# Side-chain swaps in a minibinder against Entomospira PyrR

A phenylalanine on one of the target's helices is the landmark of this site, with a binder loop and strand gathered around it. The target is the bifunctional protein PyrR from Entomospira, and the binder has 63 residues. All structures and binding verdicts here are computed, not measured.

Target sequence: MKIVLDAAEVETIVERMAIDLYLHVPSIENLVLIGIQSRGDKLAERLRILLESKMERDGIQAKLPLGTLNVNFYRDDLVKNYDSPNVRAIDINFDINNKHVILVDDVFYTGRTVRAALDAIFAEGRPSKISMLTLVKRPGRELPVLPEFIGLDVSAADNEYIKVKLKEVEGEDLVSIHPR

Starting binder: MDIEIRVYRLPFRNGPALQVSAYRRNPDGEPPSPVNTVFITDPDDVEREAERLLRRYEERRRR

Computed backbone of the complex, before any changes:
Amino acid sequence: MKIVLDAAEVETIVERMAIDLYLHVPSIENLVLIGIQSRGDKLAERLRILLESKMERDGIQAKLPLGTLNVNFYRDDLVKNYDSPNVRAIDINFDINNKHVILVDDVFYTGRTVRAALDAIFAEGRPSKISMLTLVKRPGRELPVLPEFIGLDVSAADNEYIKVKLKEVEGEDLVSIHPR
Amino acid sequence: MDIEIRVYRLPFRNGPALQVSAYRRNPDGEPPSPVNTVFITDPDDVEREAERLLRRYEERRRR
């Protein structure tokens, strides 16, 4: 096991990503967040809090909607046995039409989760724009996509995997590399 | 700069979307590397989003 980010470093990167989002989204009032469970949704909530704080400072009185997706297909260890992604739970209780969706995940790896998430989002409506955000990106991409917002690019060999722990789920913030 | 923009039409049940991706060309026959990706639903937004993706890449590269 090799530690990549401790709790203080995770906090710093999440804060930096919130600044990056705030600076590069032209209409923050049109932004909605959708997190991929079980950690992308927790990250999205942290980002929402930080973004709403920045909005309040600038005199913008709005709350950012936040939804979640629970996709069975985005587990890489199950890819070999399943041909079709399935989204088993969608919790989006707001209008996404003509919105700018930020799709939030903890680790970007092969990109296979992206298609399942898009299918789920477009089943709910038609956003005008969807951008991707990940805390960690690792090598091994199978699809020709890359998130616009990346917290950290991490070098990992093919026989290694990245584990993200968040306080809301595991009781601590930690990013580590593990041998298989 | 060896950056190219590729646009893919993706079918969905309630209509198509467009994947707008920037790619960096690699030397000597290596596959191009994706740089940034966004998905949009209005074809009239393609040029604006392509320009924005290139600016984002340049900012990220300088940091």

Each design alters the working design, meaning the best binder so far.

## Gln19Arg

With Gln19Arg, predicted binding drops sharply. Gln19, on the binder's second strand, hydrogen-bonds to the backbone of target Pro144. The variant cannot be placed reliably on the target, so I can only infer that arginine's length or charge suits this spot poorly. Gln19 stays.

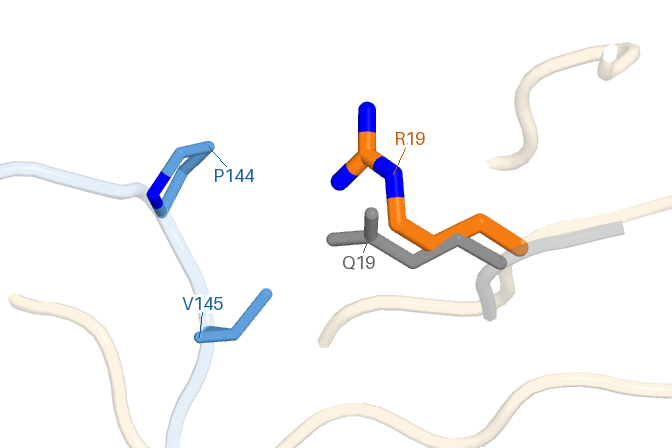
Gln19Arg overlaid on the earlier pose, with the old side chain gray, the new one orange, and target Pro144 and Val145 blue. Throughout, dashed lines are the polar contacts of just the one model drawn; a bond that most other predictions lack is treated as absent in the text.

## Arg61Ala

The Arg61Ala variant is predicted to bind about as well as the working design. Neither side chain at this binder helix position keeps hold of the target, which probably explains the tie. The swap is not kept.

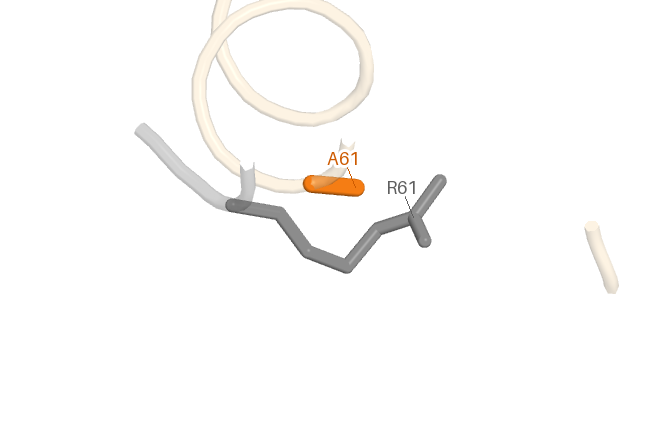
Arg61Ala, with no target residue near enough to draw.

## Phe39Tyr/Arg56Lys

Against the working design, Phe39Tyr/Arg56Lys loses heavily on predicted affinity. Phe39, on the binder's third strand, sits among target Val114, Leu118, Ile130 and Met132. Arg56, on the binder helix, forms salt bridges with target Asp20 and Glu148.

The variant has no trustworthy bound structure. A hydroxyl in a greasy patch or a shorter basic side chain could each hurt, but this design cannot separate them. Both are dropped.

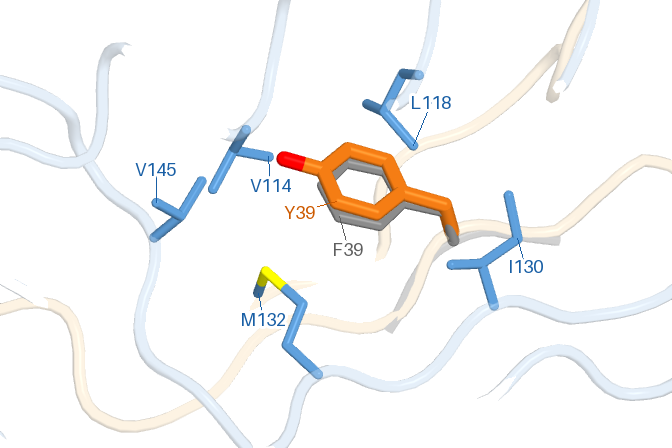
Phe39Tyr overlaid on the earlier pose, with target Val114, Leu118, Ile130, Met132 and Val145.

## Ala17Gln

Ala17Gln is expected to bind far more loosely than the working design. The methyl of Ala17, on the binder's second strand, rests against the landmark, target Phe122. The variant's placement is uncertain, but a long polar side chain plausibly lacks room beside that ring. Alanine stays.

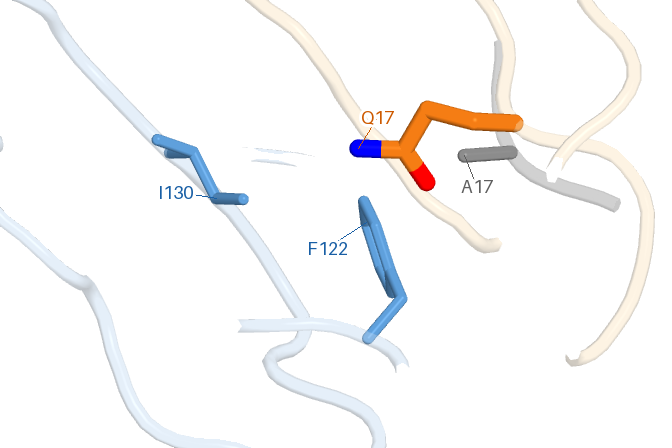
Ala17Gln beside target Phe122 and Ile130.

## Leu10Ile/Ala17Arg

Given Leu10Ile/Ala17Arg, modelled binding falls steeply. Leu10, on the binder's first strand, only grazes target Leu118, while Ala17 lies against target Phe122. No dependable complex emerges. Crowding at position 17 would fit the glutamine result, though isoleucine may contribute. Neither is kept.

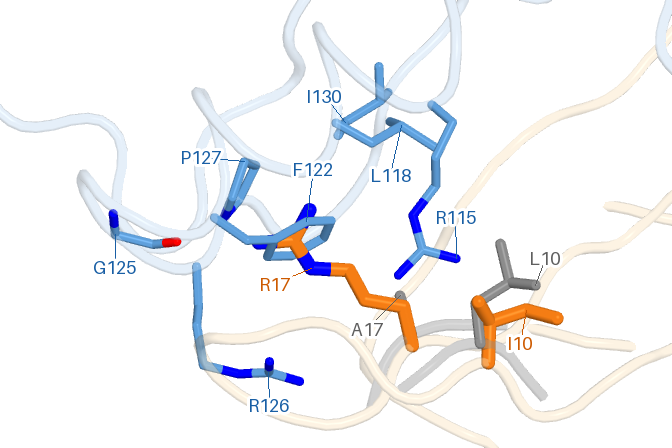
Leu10Ile/Ala17Arg overlaid on the earlier pose, near target Arg115, Leu118, Phe122 and Arg126.

## Asn36Ser

Compared with the working design, Asn36Ser is judged better in predicted binding. Both side chains at this third-strand position lean on target Glu148, so the contacts do not explain the gain. Ser36 joins the working design.

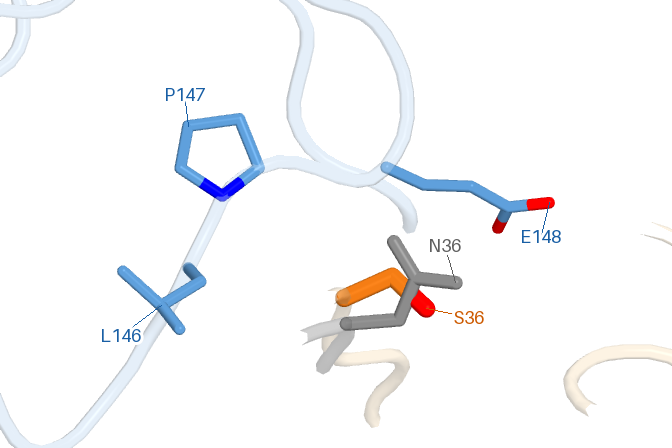
Asn36Ser with target Leu146, Pro147 and Glu148.

## Asn14Phe

Asn14Phe loses to the working design on computed affinity, by a wide margin. In the binder loop, Asn14 hydrogen-bonds to target Arg126 and to the backbone of target Phe122 and Gly125. Phenylalanine keeps only the backbone bond to Arg126 and lies against target Leu118, Asp119 and Phe122.

Binder Phe12 meanwhile loses target Arg115 and Leu118, and binder Pro11 loses its backbone bond to Arg115. The new ring seems to remove a polar anchor while competing for a surface its neighbour already covers. Asn14 stays.

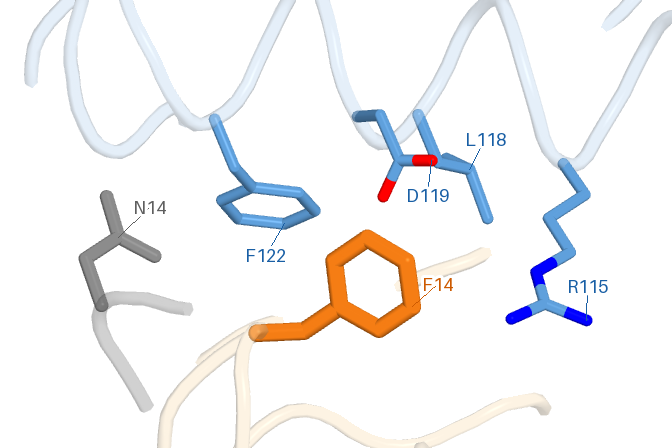
Asn14Phe with the old binder overlaid on the new pose, beside target Arg115, Leu118, Asp119 and Phe122.

## Pro34Val

Pro34Val is predicted to be tighter than the working design. Here proline, on the binder's third strand, touches target Leu146. Valine keeps that contact and also reaches target Arg141, Pro144 and Val145, although binder Ser36 eases away from target Glu148. The branched nonpolar side chain probably fits this target loop more fully. Val34 is carried forward.

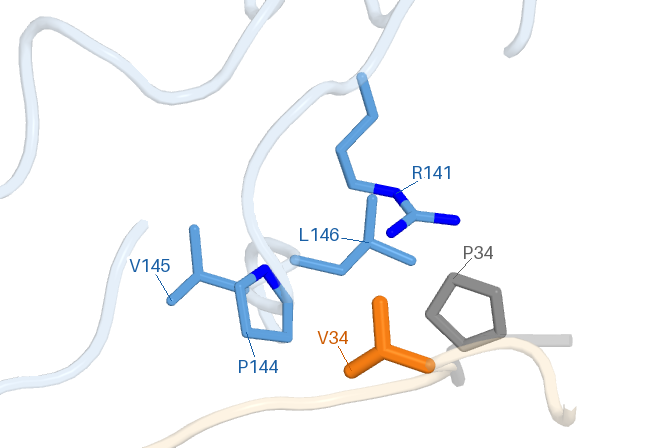
Pro34Val against target Arg141, Pro144, Val145 and Leu146.

## Asn14Gln/Glu49Lys

With Asn14Gln/Glu49Lys, expected binding plunges. Binder Asn14 has its hydrogen bonds around target Arg126, and Glu49 on the binder helix forms a salt bridge with target Lys129.

The variant finds no convincing placement. Glutamine may push the amide past its partners, and lysine would put like charges together, but either could be responsible. Both are discarded.

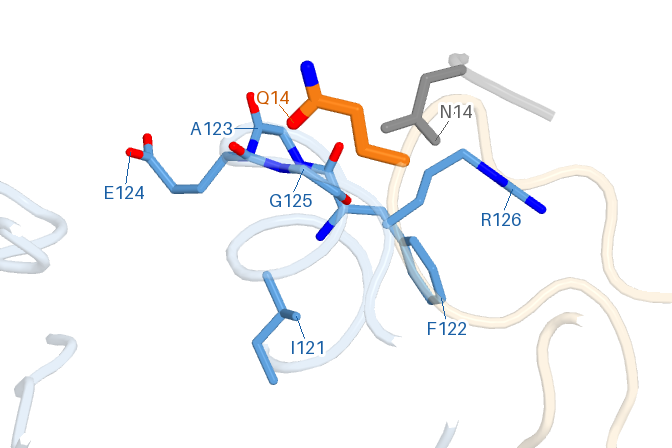
Asn14Gln overlaid on the earlier pose, with target Ile121 through Arg126.

## Ser21Asp/Ser36Gly

The Ser21Asp/Ser36Gly variant comes out worse than the working design in modelled binding. Binder Ser21, on the second strand, hydrogen-bonds to the backbone of target Pro144, whereas aspartate only brushes that residue. Binder Ser36 skims target Leu146 and Glu148, and glycine skims only Leu146. Binder Arg56 gains some packing against Glu148.

Charged aspartate cannot donate serine's hydrogen bond, and glycine tends to destabilize strands, so either may cost something. Both serines stay.

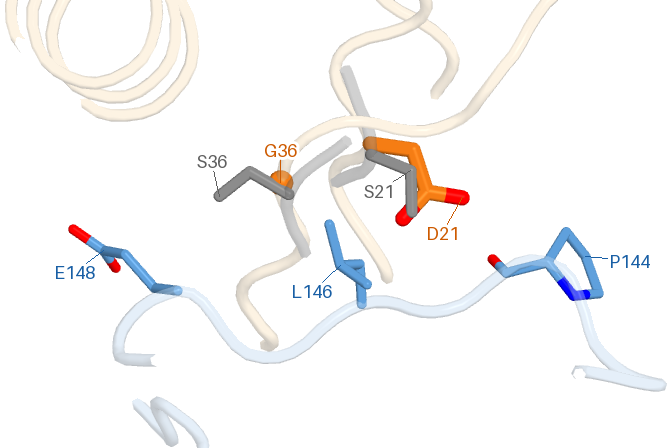
Ser21Asp/Ser36Gly with target Pro144, Leu146 and Glu148.

## Val38His

Against the working design, Val38His loses badly on predicted affinity. Binder Val38 rests on target Lys129, right beside the backbone pairing of binder Phe39 with target Ile130. The variant's position is unresolved. Replacing a strand-friendly valine with a bulkier polar ring may disturb that pairing. Val38 stays.

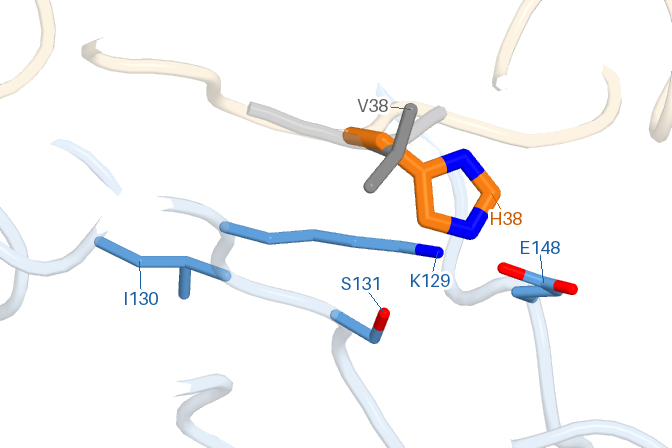
Val38His overlaid on the earlier pose, with target Lys129, Ile130, Ser131 and Glu148.

## Phe39Tyr/Glu59Ile

Phe39Tyr/Glu59Ile is probably indistinguishable from the working design in computed binding. Binder Tyr39 still meets target Val114, Leu118 and Met132, and keeps the backbone bond to Ile130 without packing against it. On the binder helix, Ile59 gives up Glu59's hydrogen bond and packing with target His24.

Elsewhere, binder Gln19 loses its bond to target Pro144, and binder Arg56 trades its salt bridge with target Asp20 for packing on Glu148. Tyrosine can evidently be accommodated in this setting, so it need not have caused the Phe39Tyr/Arg56Lys loss. Neither swap is kept.

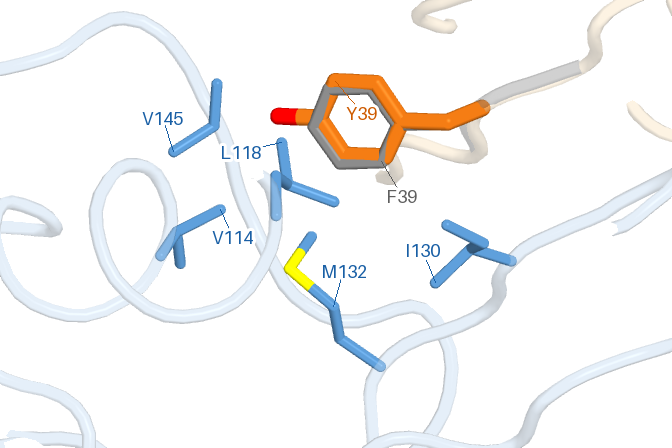
Phe39Tyr among target Val114, Leu118, Ile130, Met132 and Val145.

## Pro16Glu/Leu53Asp

Given Pro16Glu/Leu53Asp, predicted binding drops a long way. Binder Pro16 bonds through its backbone to target Arg126, and Leu53 on the binder helix hardly reaches target Glu148. No reliable complex is available to inspect. Losing proline may loosen the adjacent loop, while aspartate may destabilize the helix or repel Glu148. Both are dropped.

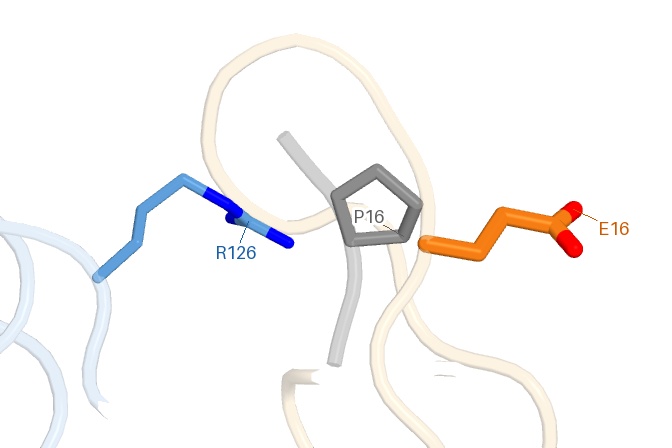
Pro16Glu overlaid on the earlier pose, beside target Arg126.

## Tyr23Phe/Arg63Gln

The Tyr23Phe/Arg63Gln variant is predicted to bind better than the working design. At this stage Tyr23, on the binder's second strand, makes only glancing contact with target Pro144, whereas phenylalanine settles against it. Binder residue 63 has no lasting target contact in either form, and binder Arg56 loses its bond to the backbone of target Glu148.

Better ring-to-proline packing is the likelier explanation, though neither swap is tested alone. Both are carried forward.

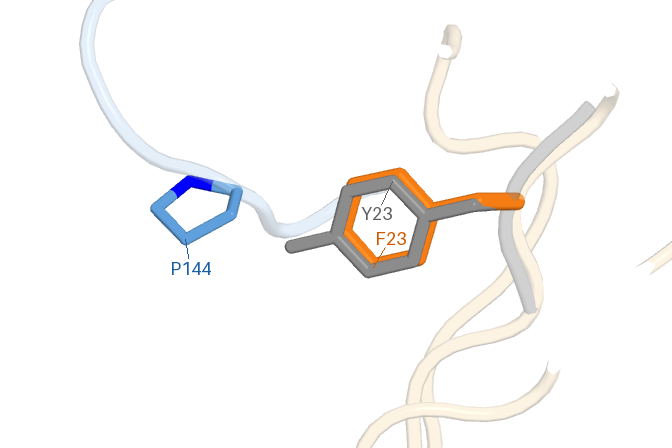
Tyr23Phe beside target Pro144.

## Arg56Leu

Against the working design, Arg56Leu ties on predicted affinity. Leucine forfeits the salt bridges to target Asp20 and Glu148 but lies against target His24 and Glu148, and binder Leu53 now contacts Glu148 too. Nonpolar contact may offset the lost charge pairs. The bridges look dispensable here, which leaves the Phe39Tyr/Arg56Lys loss without a clear cause. Arg56 stays.

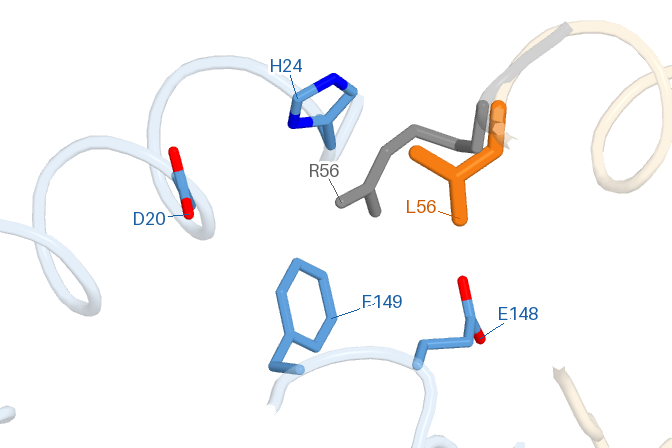
Arg56Leu with target Asp20, His24, Glu148 and Phe149.

## The resulting binder

The best design carries Tyr23Phe/Pro34Val/Asn36Ser/Arg63Gln. It is predicted to bind far better than the start, with a confidently modelled interface.

Final binder: MDIEIRVYRLPFRNGPALQVSAFRRNPDGEPPSVVSTVFITDPDDVEREAERLLRRYEERRRQ

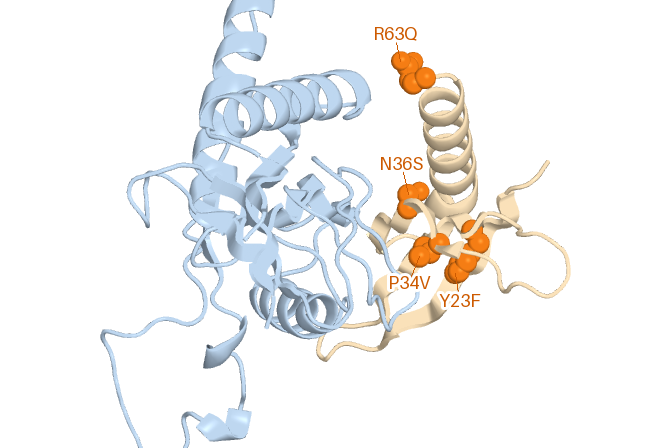
The final complex, with the target pale blue, the binder pale orange and the side chains changed from the start as orange spheres.

## What this target wants

Around target Phe122 and Arg126, the predictions favor a small Ala17 and a hydrogen-bonding Asn14 on the binder, with Phe12 covering the adjacent target helix. Along target Lys129 and Ile130, they favor binder Val38 and an aromatic ring at 39, with Glu49 supplying a nearby countercharge.

At the target loop from Arg141 to Leu146, they favor nonpolar packing from binder Val34 and probably Phe23, alongside neutral hydrogen-bond donors at 19 and 21. Serine is preferred to asparagine at binder position 36. Binder positions 56, 59 and 61 appear more forgiving.

The predictions argue against long side chains at binder position 17, phenylalanine at 14, arginine at 19 and histidine at 38. Asn14Gln/Glu49Lys, Ser21Asp/Ser36Gly, Pro16Glu/Leu53Asp and Phe39Tyr/Arg56Lys are also disfavored, though only as pairs.